Nanobody design against a Parcubacteria response regulator

The site on this response regulator from the Parcubacteria group poses a problem of mixed chemistry. Its helices and loops present aliphatic and aromatic side chains among amides, acids and bases, so a binder has to cover greasy surface without leaving polar groups stripped of water and partners.

Target sequence: MRKILIIEDEQMLANMYRDKLEREGLEVLTAATSEEGFQKAKAEKPDAILLDIILQNTNGLSFLWKKQDDPDIASIPVIAFSNFEDPKVKREALTLGACAYLLKTSHTPKDIVSQLKSCMLPENNPNENNPNN

Starting nanobody, 118 residues: QVQLVQSGGGLVQAGGSLRLSCAASVRISSFFYDGWYRQAPGKQRELVADILMFGTIYYADSGKGRFTISRDNAKNTVYLQMNRLKPEDTAVYYCHALIFYRGIEDAWGQGTQVTVSS

Computed backbone of the complex, before any changes:
């Protein structure tokens, strides 16, 4: 069973996505903050992370930036998963190593699972084979 | 509401230099990106340079090699250093930021005139 970490500060929304993804056959963990997300990523070693770029106390680009330099979690694929859309922010997320940038309003749970499976393949994970990320 | 206050424009002879400043009312470490646009009379506003949160910089071709964008987080200020100025650089220059603070907000400075005489 693949393990997914969702980093989302709105608890009801995080619970909704957890329930939907669990019905698709995934084990799901949640974190409400970037710091809790770091702690859980290091402890639980999820197969992928869904990261909201808009978090209450920080923007999610900071998570991507820090992750690149953490050897324990640098290789874990991240999907940016947000209601926010701006071409420069999207490009920076991808440059910082996000595998994809998905709008929450444009994707079903099955679409999210498909993207997660794609990003978990080494050839589609920009962080794979670069231990210094 | 985020305020961007500009300074540093004026009249300069061709070949000269100016440094534009844009001071923010909030910490610029909260910015997704910030940058400079310019608008000559009768023309559309055009990008001059952007700097993204983690330091990726984009320059328009018109100023590439002559203009440098930078930040000073301690002063909450973004700069545009313009060297080897040409008469075609004459325009009103605007700073712009996309900011996360209780939500997403665009902010624009008031504009500053740069005039380059031949």
């Amino acid at each position: 069973m693949r393990k997914i970490l969702i980093i989302e500060d709105e608890q009801m929304l995080a619970n909704m996505y957890r329930d939907k993804l669990e019905r698709e056959g995934l084990e799901v963990l949640t974190a409400a903050t970037s710091e809790e997300g770091f702690q859980k990523a290091k402890a639980e070693k999820p197969d992928a992370i869904l990261l909201d770029i808009i978090l209450q106390n920080t923007n999610g680009l900071s998570f991507l930036w820090k992750k690149q330099d953490d050897p324990d979690i640098a290789s874990i694929p991240v999907i940016a998963f947000s209601n926010f859309e701006d071409p420069k922010v999207k490009r920076e997320a991808l440059t910082l190593g996000a595998c994809a940038y998905l709008l929450k309003t444009s994707h079903t749970p099955k679409d999210i699972v498909s993207q997660l499976k794609s990003c978990m393949l080494p050839e589609n994970n920009p962080n794979e084979n670069n231990p210094n990320n | 509401q985020v305020q961007l206050v500009q300074s540093g424009g004026g009249l300069v002879q061709a070949g000269g230099s100016l440094r534009l400043s844009c001071a923010a009312s909030v910490r610029i470490s909260s910015f997704f990106y910030d940058g400079w646009y310019r608008q000559a009379p009768g023309k559309q506003r055009e990008l001059v340079a952007d700097i993204l949160m983690f330091g990726t910089i984009y320059y328009a071709d018109s100023g590439k090699g002559r203009f440098t964008i930078s930040r000073d987080n301690a002063k909450n200020t973004v700069y545009l250093q313009m060297n080897r100025l040409k008469p075609e650089d004459t325009a009103v220059y605007y700073c712009h930021a996309l900011i996360f603070y209780r939500g997403i907000e665009d902010a624009w400075g008031q504009g500053t005139q740069v005039t380059v005489s031949s």

All structures and binding changes here are computed predictions, not measurements. Numbering runs sequentially along each chain, without an antibody scheme. Target residues are always labelled as such, and the rest belong to the binder, whose variable loops are CDR1, CDR2 and CDR3. Each mutant is built on and compared with the reference, the best design so far.

1. Probably, L52V+M53N leaves the binder holding the target less tightly, as modelled. In the starting CDR2, L52 rests against target E92 and M53 against target N59. Both mutations shorten a side chain, and one adds polarity. Lost packing is a plausible cause, but the mutant cannot be placed reliably, so its contacts are unknown. The starting design remains the reference.

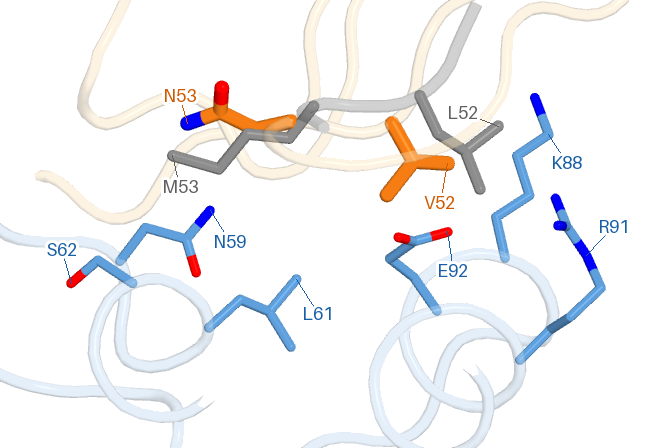
L52V+M53N near target N59, K88 and E92, with old side chains gray, new ones orange and target residues blue. Each close-up shows one of several predicted models, with close polar atoms joined by dashes; some don't hold up in repeat predictions, and the text doesn't count them.

2. The Y33W+F54Y mutant's predicted binding roughly parallels the reference's. Y33 in CDR1 hydrogen-bonds to target D86 and lies against target D86, K88 and V89, whereas W33 only grazes target K88. In CDR2, Y54 keeps the contacts of F54 with target L61, S62, W65, E92 and L96. F32 and L98 lose some packing, while D50 gains a salt bridge to target R91 and F100 reaches target N59. Gains may offset losses, and neither mutation is kept.

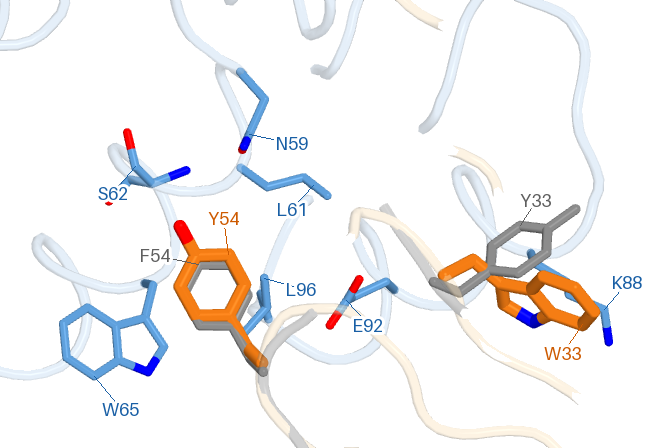
Y33W+F54Y with target L61, W65, K88, E92 and L96.

3. With F32V+G55E in place, the binder is predicted to underperform the reference. F32 in CDR1 spans target I54, N59, L61 and V89, and G55 in CDR2 just brushes target E92. No dependable structure emerges for the mutant. Valine may be too small to replace the ring, or the new glutamate may repel target E92. Both mutations are dropped.

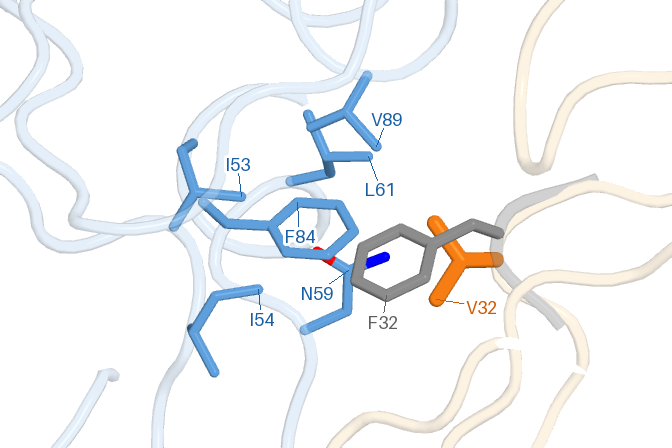
F32V among target I53, I54, N59, L61, F84 and V89.

4. The Y33F+D50N mutant looks, by computation, like a far worse binder than the reference. Y33F removes the hydroxyl from a residue that hydrogen-bonds to target D86, and D50N in CDR2 removes the charge that pairs with target K88. The mutant's placement is uncertain, but both mutations nearly preserve shape, which suggests that at least one polar interaction matters greatly. The reference stands.

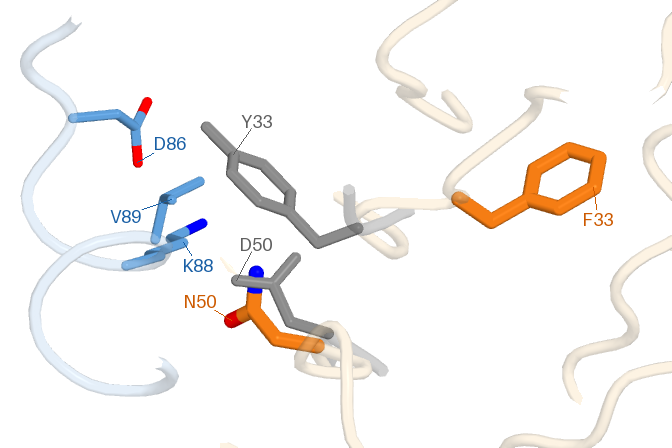
Y33F+D50N laid onto the earlier design's pose, beside target D86, K88 and V89.

5. M53S+T56R is expected to leave the binder holding the target more tightly. In CDR2, M53 merely leans on target N59, while the smaller S53 hydrogen-bonds to target N59 and E92. T56 has no steady partner, but the longer R56 reaches target T95. These additions appear to outweigh F54's lost packing against target E92 and L96, although their separate shares are unknown. This mutant becomes the reference.

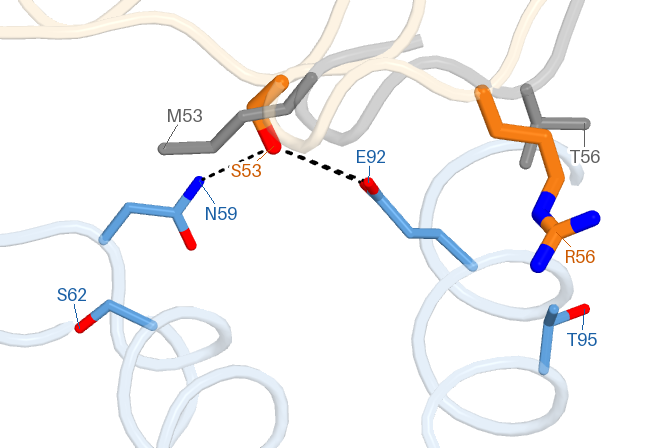
M53S+T56R with target N59, S62, E92 and T95.

6. The F54Y+F100I mutant's modelled binding underperforms the new reference's. Y54 trades target S62 for target L96, and a side-chain hydrogen bond to target E92 replaces the backbone one. In CDR3, F100 touches target I54 and N59, but I100 keeps only the latter. R56 leaves target T95 for a salt bridge with target E92. Either loop could account for the decline, and neither mutation is carried forward.

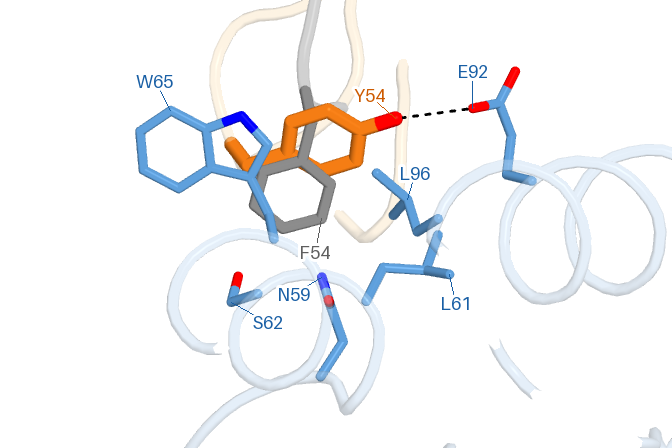
F54Y with target L61, S62, W65, E92 and L96.

7. With F54Y+R102N in place, the binder falls short of the reference in the prediction. Position 102 in CDR3 has no steady target contact before or after. Y54 again loses target S62 and engages target E92 and L96, and R56 again moves from target T95 to target E92. The repeated rearrangement points toward the tyrosine, though an indirect effect of the lost charge remains possible. The pair is set aside.

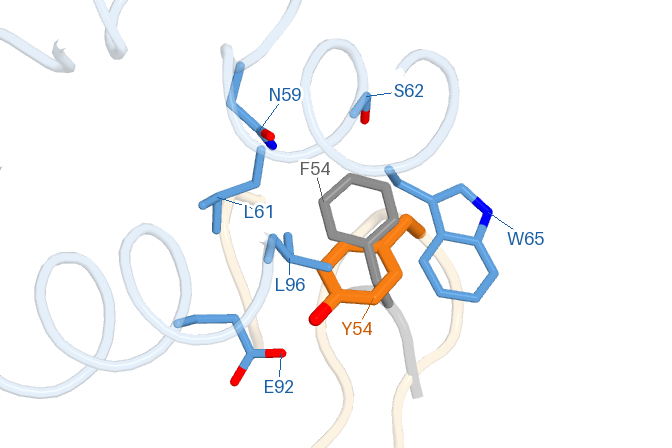
F54Y beside target N59, L61, S62, W65 and E92.

8. The F54Y single mutant looks like a far worse binder than the reference in the model. F54 sits against target L61, S62 and W65, while the mutant has no trustworthy bound structure. An added hydroxyl may be costly to bury on this largely hydrophobic patch. Any such cost seems to depend on context, since mutant 2 tolerates it and mutants 6 and 7 decline less. F54 stays.

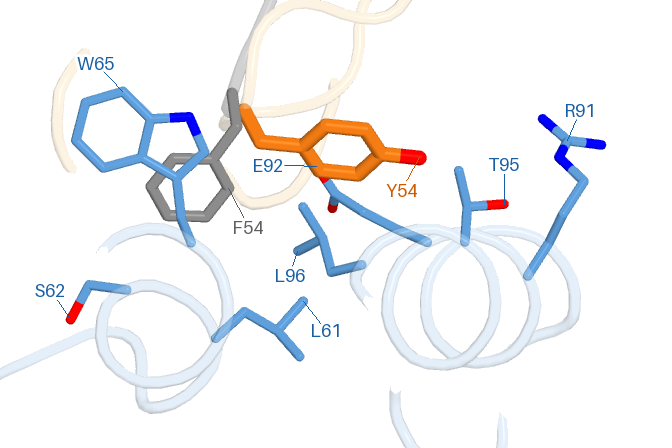
F54Y laid onto the earlier design's pose, near target L61, S62, W65, E92 and L96.

9. Probably, F31M leaves predicted binding about as tight as before. This CDR1 position hydrogen-bonds to target N59 through its backbone, which methionine does too, so the ring appears dispensable. S30 gains a hydrogen bond to the backbone of target N59, and F54 regains target L96, without a clear net benefit. The reference keeps F31.

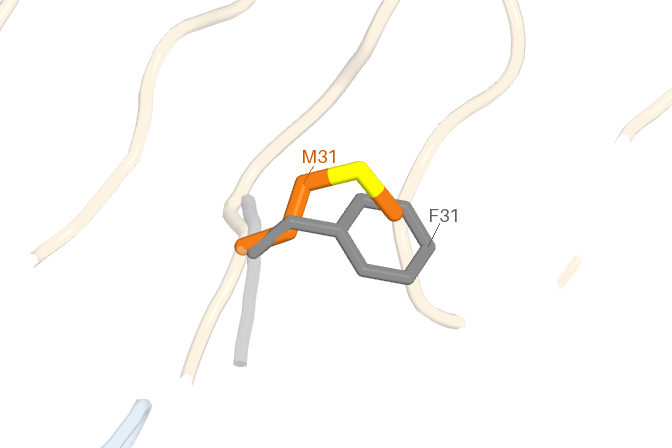
F31M, with no target residue close enough to be drawn.

10. The F54Y+I104V mutant's computed binding trails the reference's. V104 in CDR3 preserves the contacts of I104 with target I54 and F84. Y54 and R56 rearrange as in mutant 7, and framework Y37 loses its hydrogen bond to target K88. Given mutant 8, the tyrosine is the likelier liability. Both mutations are discarded.

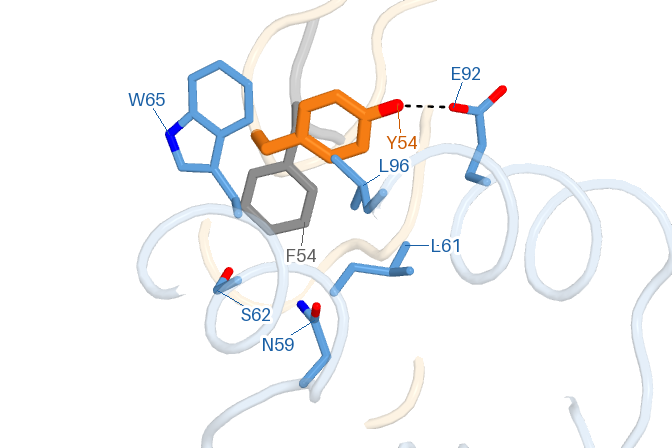
F54Y among target L61, S62, W65, E92 and L96.

11. With F32H+F54K in place, the binder is predicted to underperform the reference by a wide margin. The two phenylalanines cover much of the site's greasy surface, F32 around target V89 and F54 around target L61 and W65. Polar histidine and charged lysine presumably pay more to leave water there, though the model cannot settle on a complex to show it. The reference is unchanged.

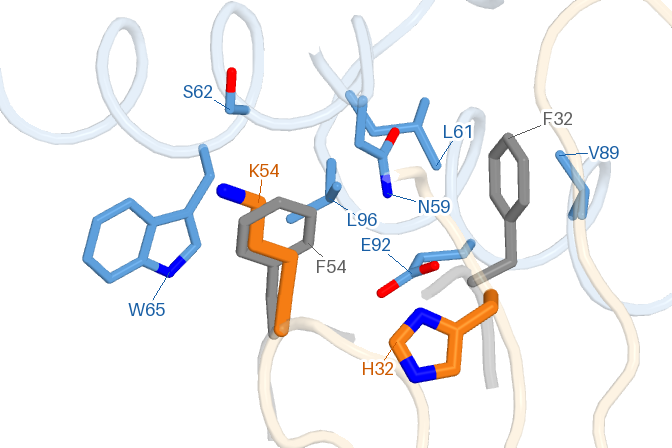
F32H+F54K laid onto the earlier design's pose, with target N59, L61, W65, V89 and L96.

12. The I28F+F100I mutant looks like a far better binder than the reference, as computed. I100 retains target I54 and N59 and adds target N57 and T58, suggesting that a branched chain fits this loop well. S30 now meets target T58 and R56 forms a salt bridge with target E92, while F54 gains target L96 but loses its backbone hydrogen bond to target E92. Position 28 in CDR1 makes no steady contact in either form, yet it could shape its loop. Because I100 makes none of its extra contacts in mutant 6, credit stays with the pair. Both mutations enter the reference.

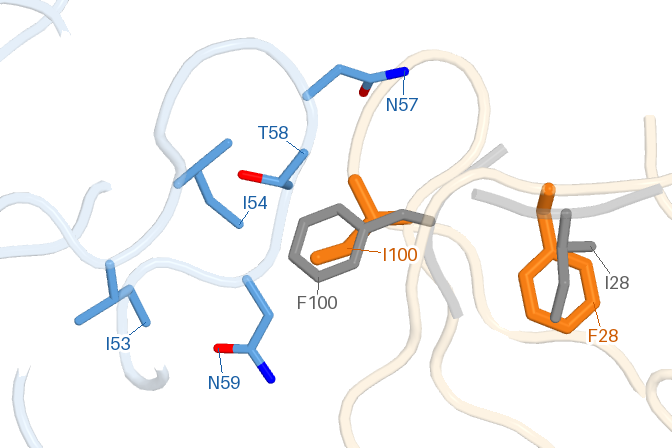
I28F+F100I with target I53, I54, N57, T58 and N59.

13. L98N+I100Y is expected to leave the binder holding the target far less tightly. In CDR3, L98 lies against target F84 and D86, which the polar N98 only skims. Y100 keeps target I54 and N57 but exchanges target T58 and N59 for target L55 and Q56. Also lost are S29's hydrogen bond to the backbone of target N57, S30's packing on target T58 and R56's salt bridge. Reduced hydrophobic cover, added bulk or both may be responsible. Neither mutation is kept.

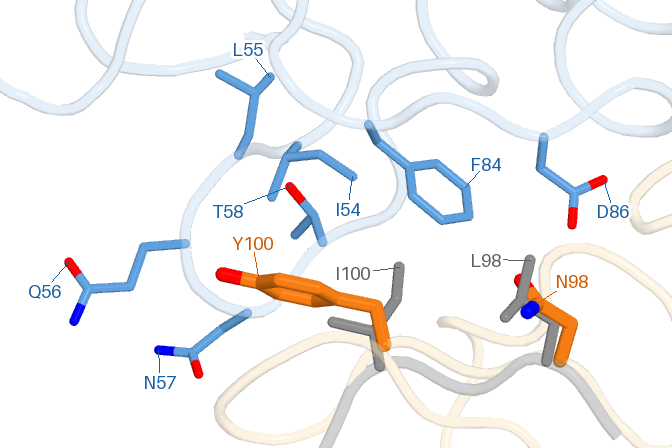
L98N+I100Y with target I54, L55, Q56, N57, F84 and D86.

14. The L52F mutant's predicted binding outperforms the reference's. L52 contacts target E92, whereas F52 covers target K88 as well. The broader ring plausibly rests on the hydrocarbon stems of these charged side chains, which also fits the decline of the valine-containing mutant 1. F32 picks up target F84 as L98 releases it, and S29 loses its hydrogen bond to target N57. L52F joins the reference.

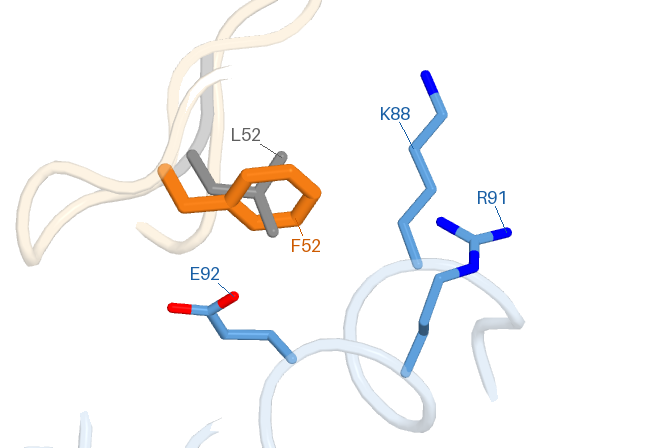
L52F beside target K88, R91 and E92.

15. With F31T+F32I in place, the modelled binder falls far below the reference. F32 contacts target I53, I54, N59, F84 and V89, but I32 keeps only target N59. T31 loses the backbone hydrogen bond to that residue, and S30 loses its hold on target T58 and N59. Some new CDR2 packing does not compensate. Together with mutants 3 and 11, this suggests that position 32 needs a large hydrophobic ring, although it is never changed alone. The reference stands.

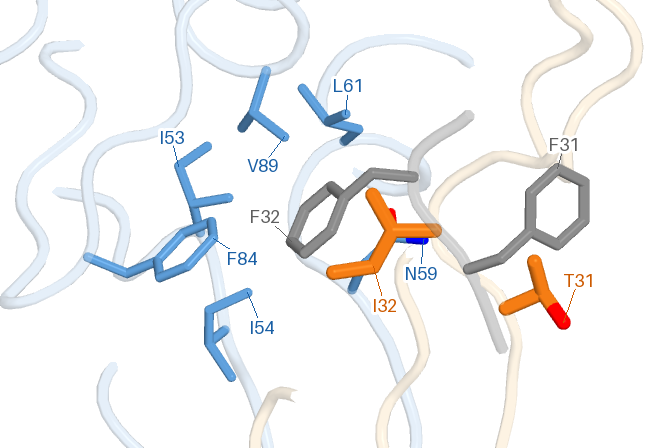
F31T+F32I among target I53, I54, N59, L61, F84 and V89.

16. The S30P mutant looks like a much worse binder than the reference in the prediction. S30 in CDR1 sits against target T58 and hydrogen-bonds to the backbone of target N59. Proline cannot donate that bond and makes only glancing contact with target N57 and T58. F32 also loses target F84, and Y101 its backbone hydrogen bond to target N57, so the rigid ring may disturb neighboring contacts too. S30 is retained.

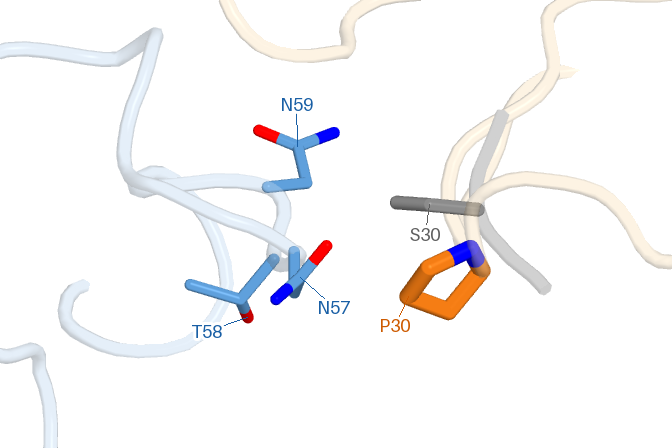
S30P next to target N57, T58 and N59.

17. Probably, D50F+G103S leaves binding less tight, as modelled. F50 still lies against target K88 but cannot form the salt bridge that D50 makes. In CDR3, S103 gives up the glycine's faint contact with target N57, and Y101 loses its hydrogen bond there. As in mutant 4, removing the acid accompanies a decline, though a second mutation again clouds the cause. Both are dropped.

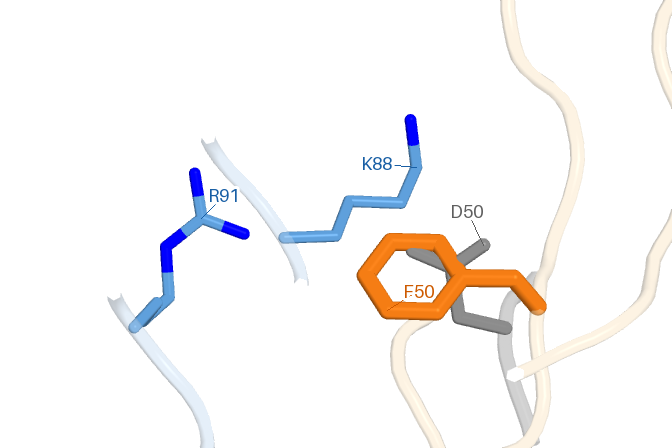
D50F with target K88 and R91.

The best design overall is mutant 14, which carries I28F+L52F+M53S+T56R+F100I. It is predicted to bind far better than the start, with a confidently modelled interface.

Final sequence: QVQLVQSGGGLVQAGGSLRLSCAASVRFSSFFYDGWYRQAPGKQRELVADIFSFGRIYYADSGKGRFTISRDNAKNTVYLQMNRLKPEDTAVYYCHALIIYRGIEDAWGQGTQVTVSS

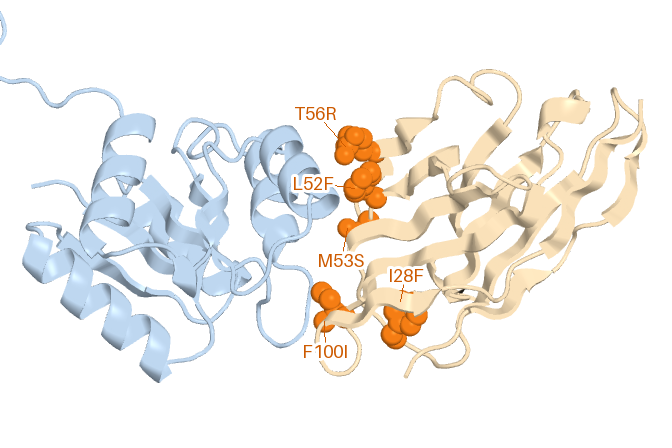
The whole final complex, with the target pale blue, the binder pale orange and side chains that differ from the start as orange spheres.

The predictions favor phenylalanines at the core of the interface: F32 against target I53, I54, F84 and V89, F54 against target L61, W65 and L96, and F52 across target K88 and E92. Aliphatic L98, I100 and I104 extend the cover, with the gain from I100 tied to its companion F28.

Around this core, they favor matched polar partners. Y33 bonds to target D86, while Y37 and the acidic D50 hold target K88. S30, S53 and the backbone at position 31 bond to target N59, and the long, basic R56 reaches target E92 and T95.

The clearest changes to avoid are proline at 30 and, once S53 and R56 are present, tyrosine at 54. Paired mutations also argue, less directly, against smaller or polar residues at 32, lysine at 54, loss of the acid at 50, and asparagine at 98 combined with tyrosine at 100.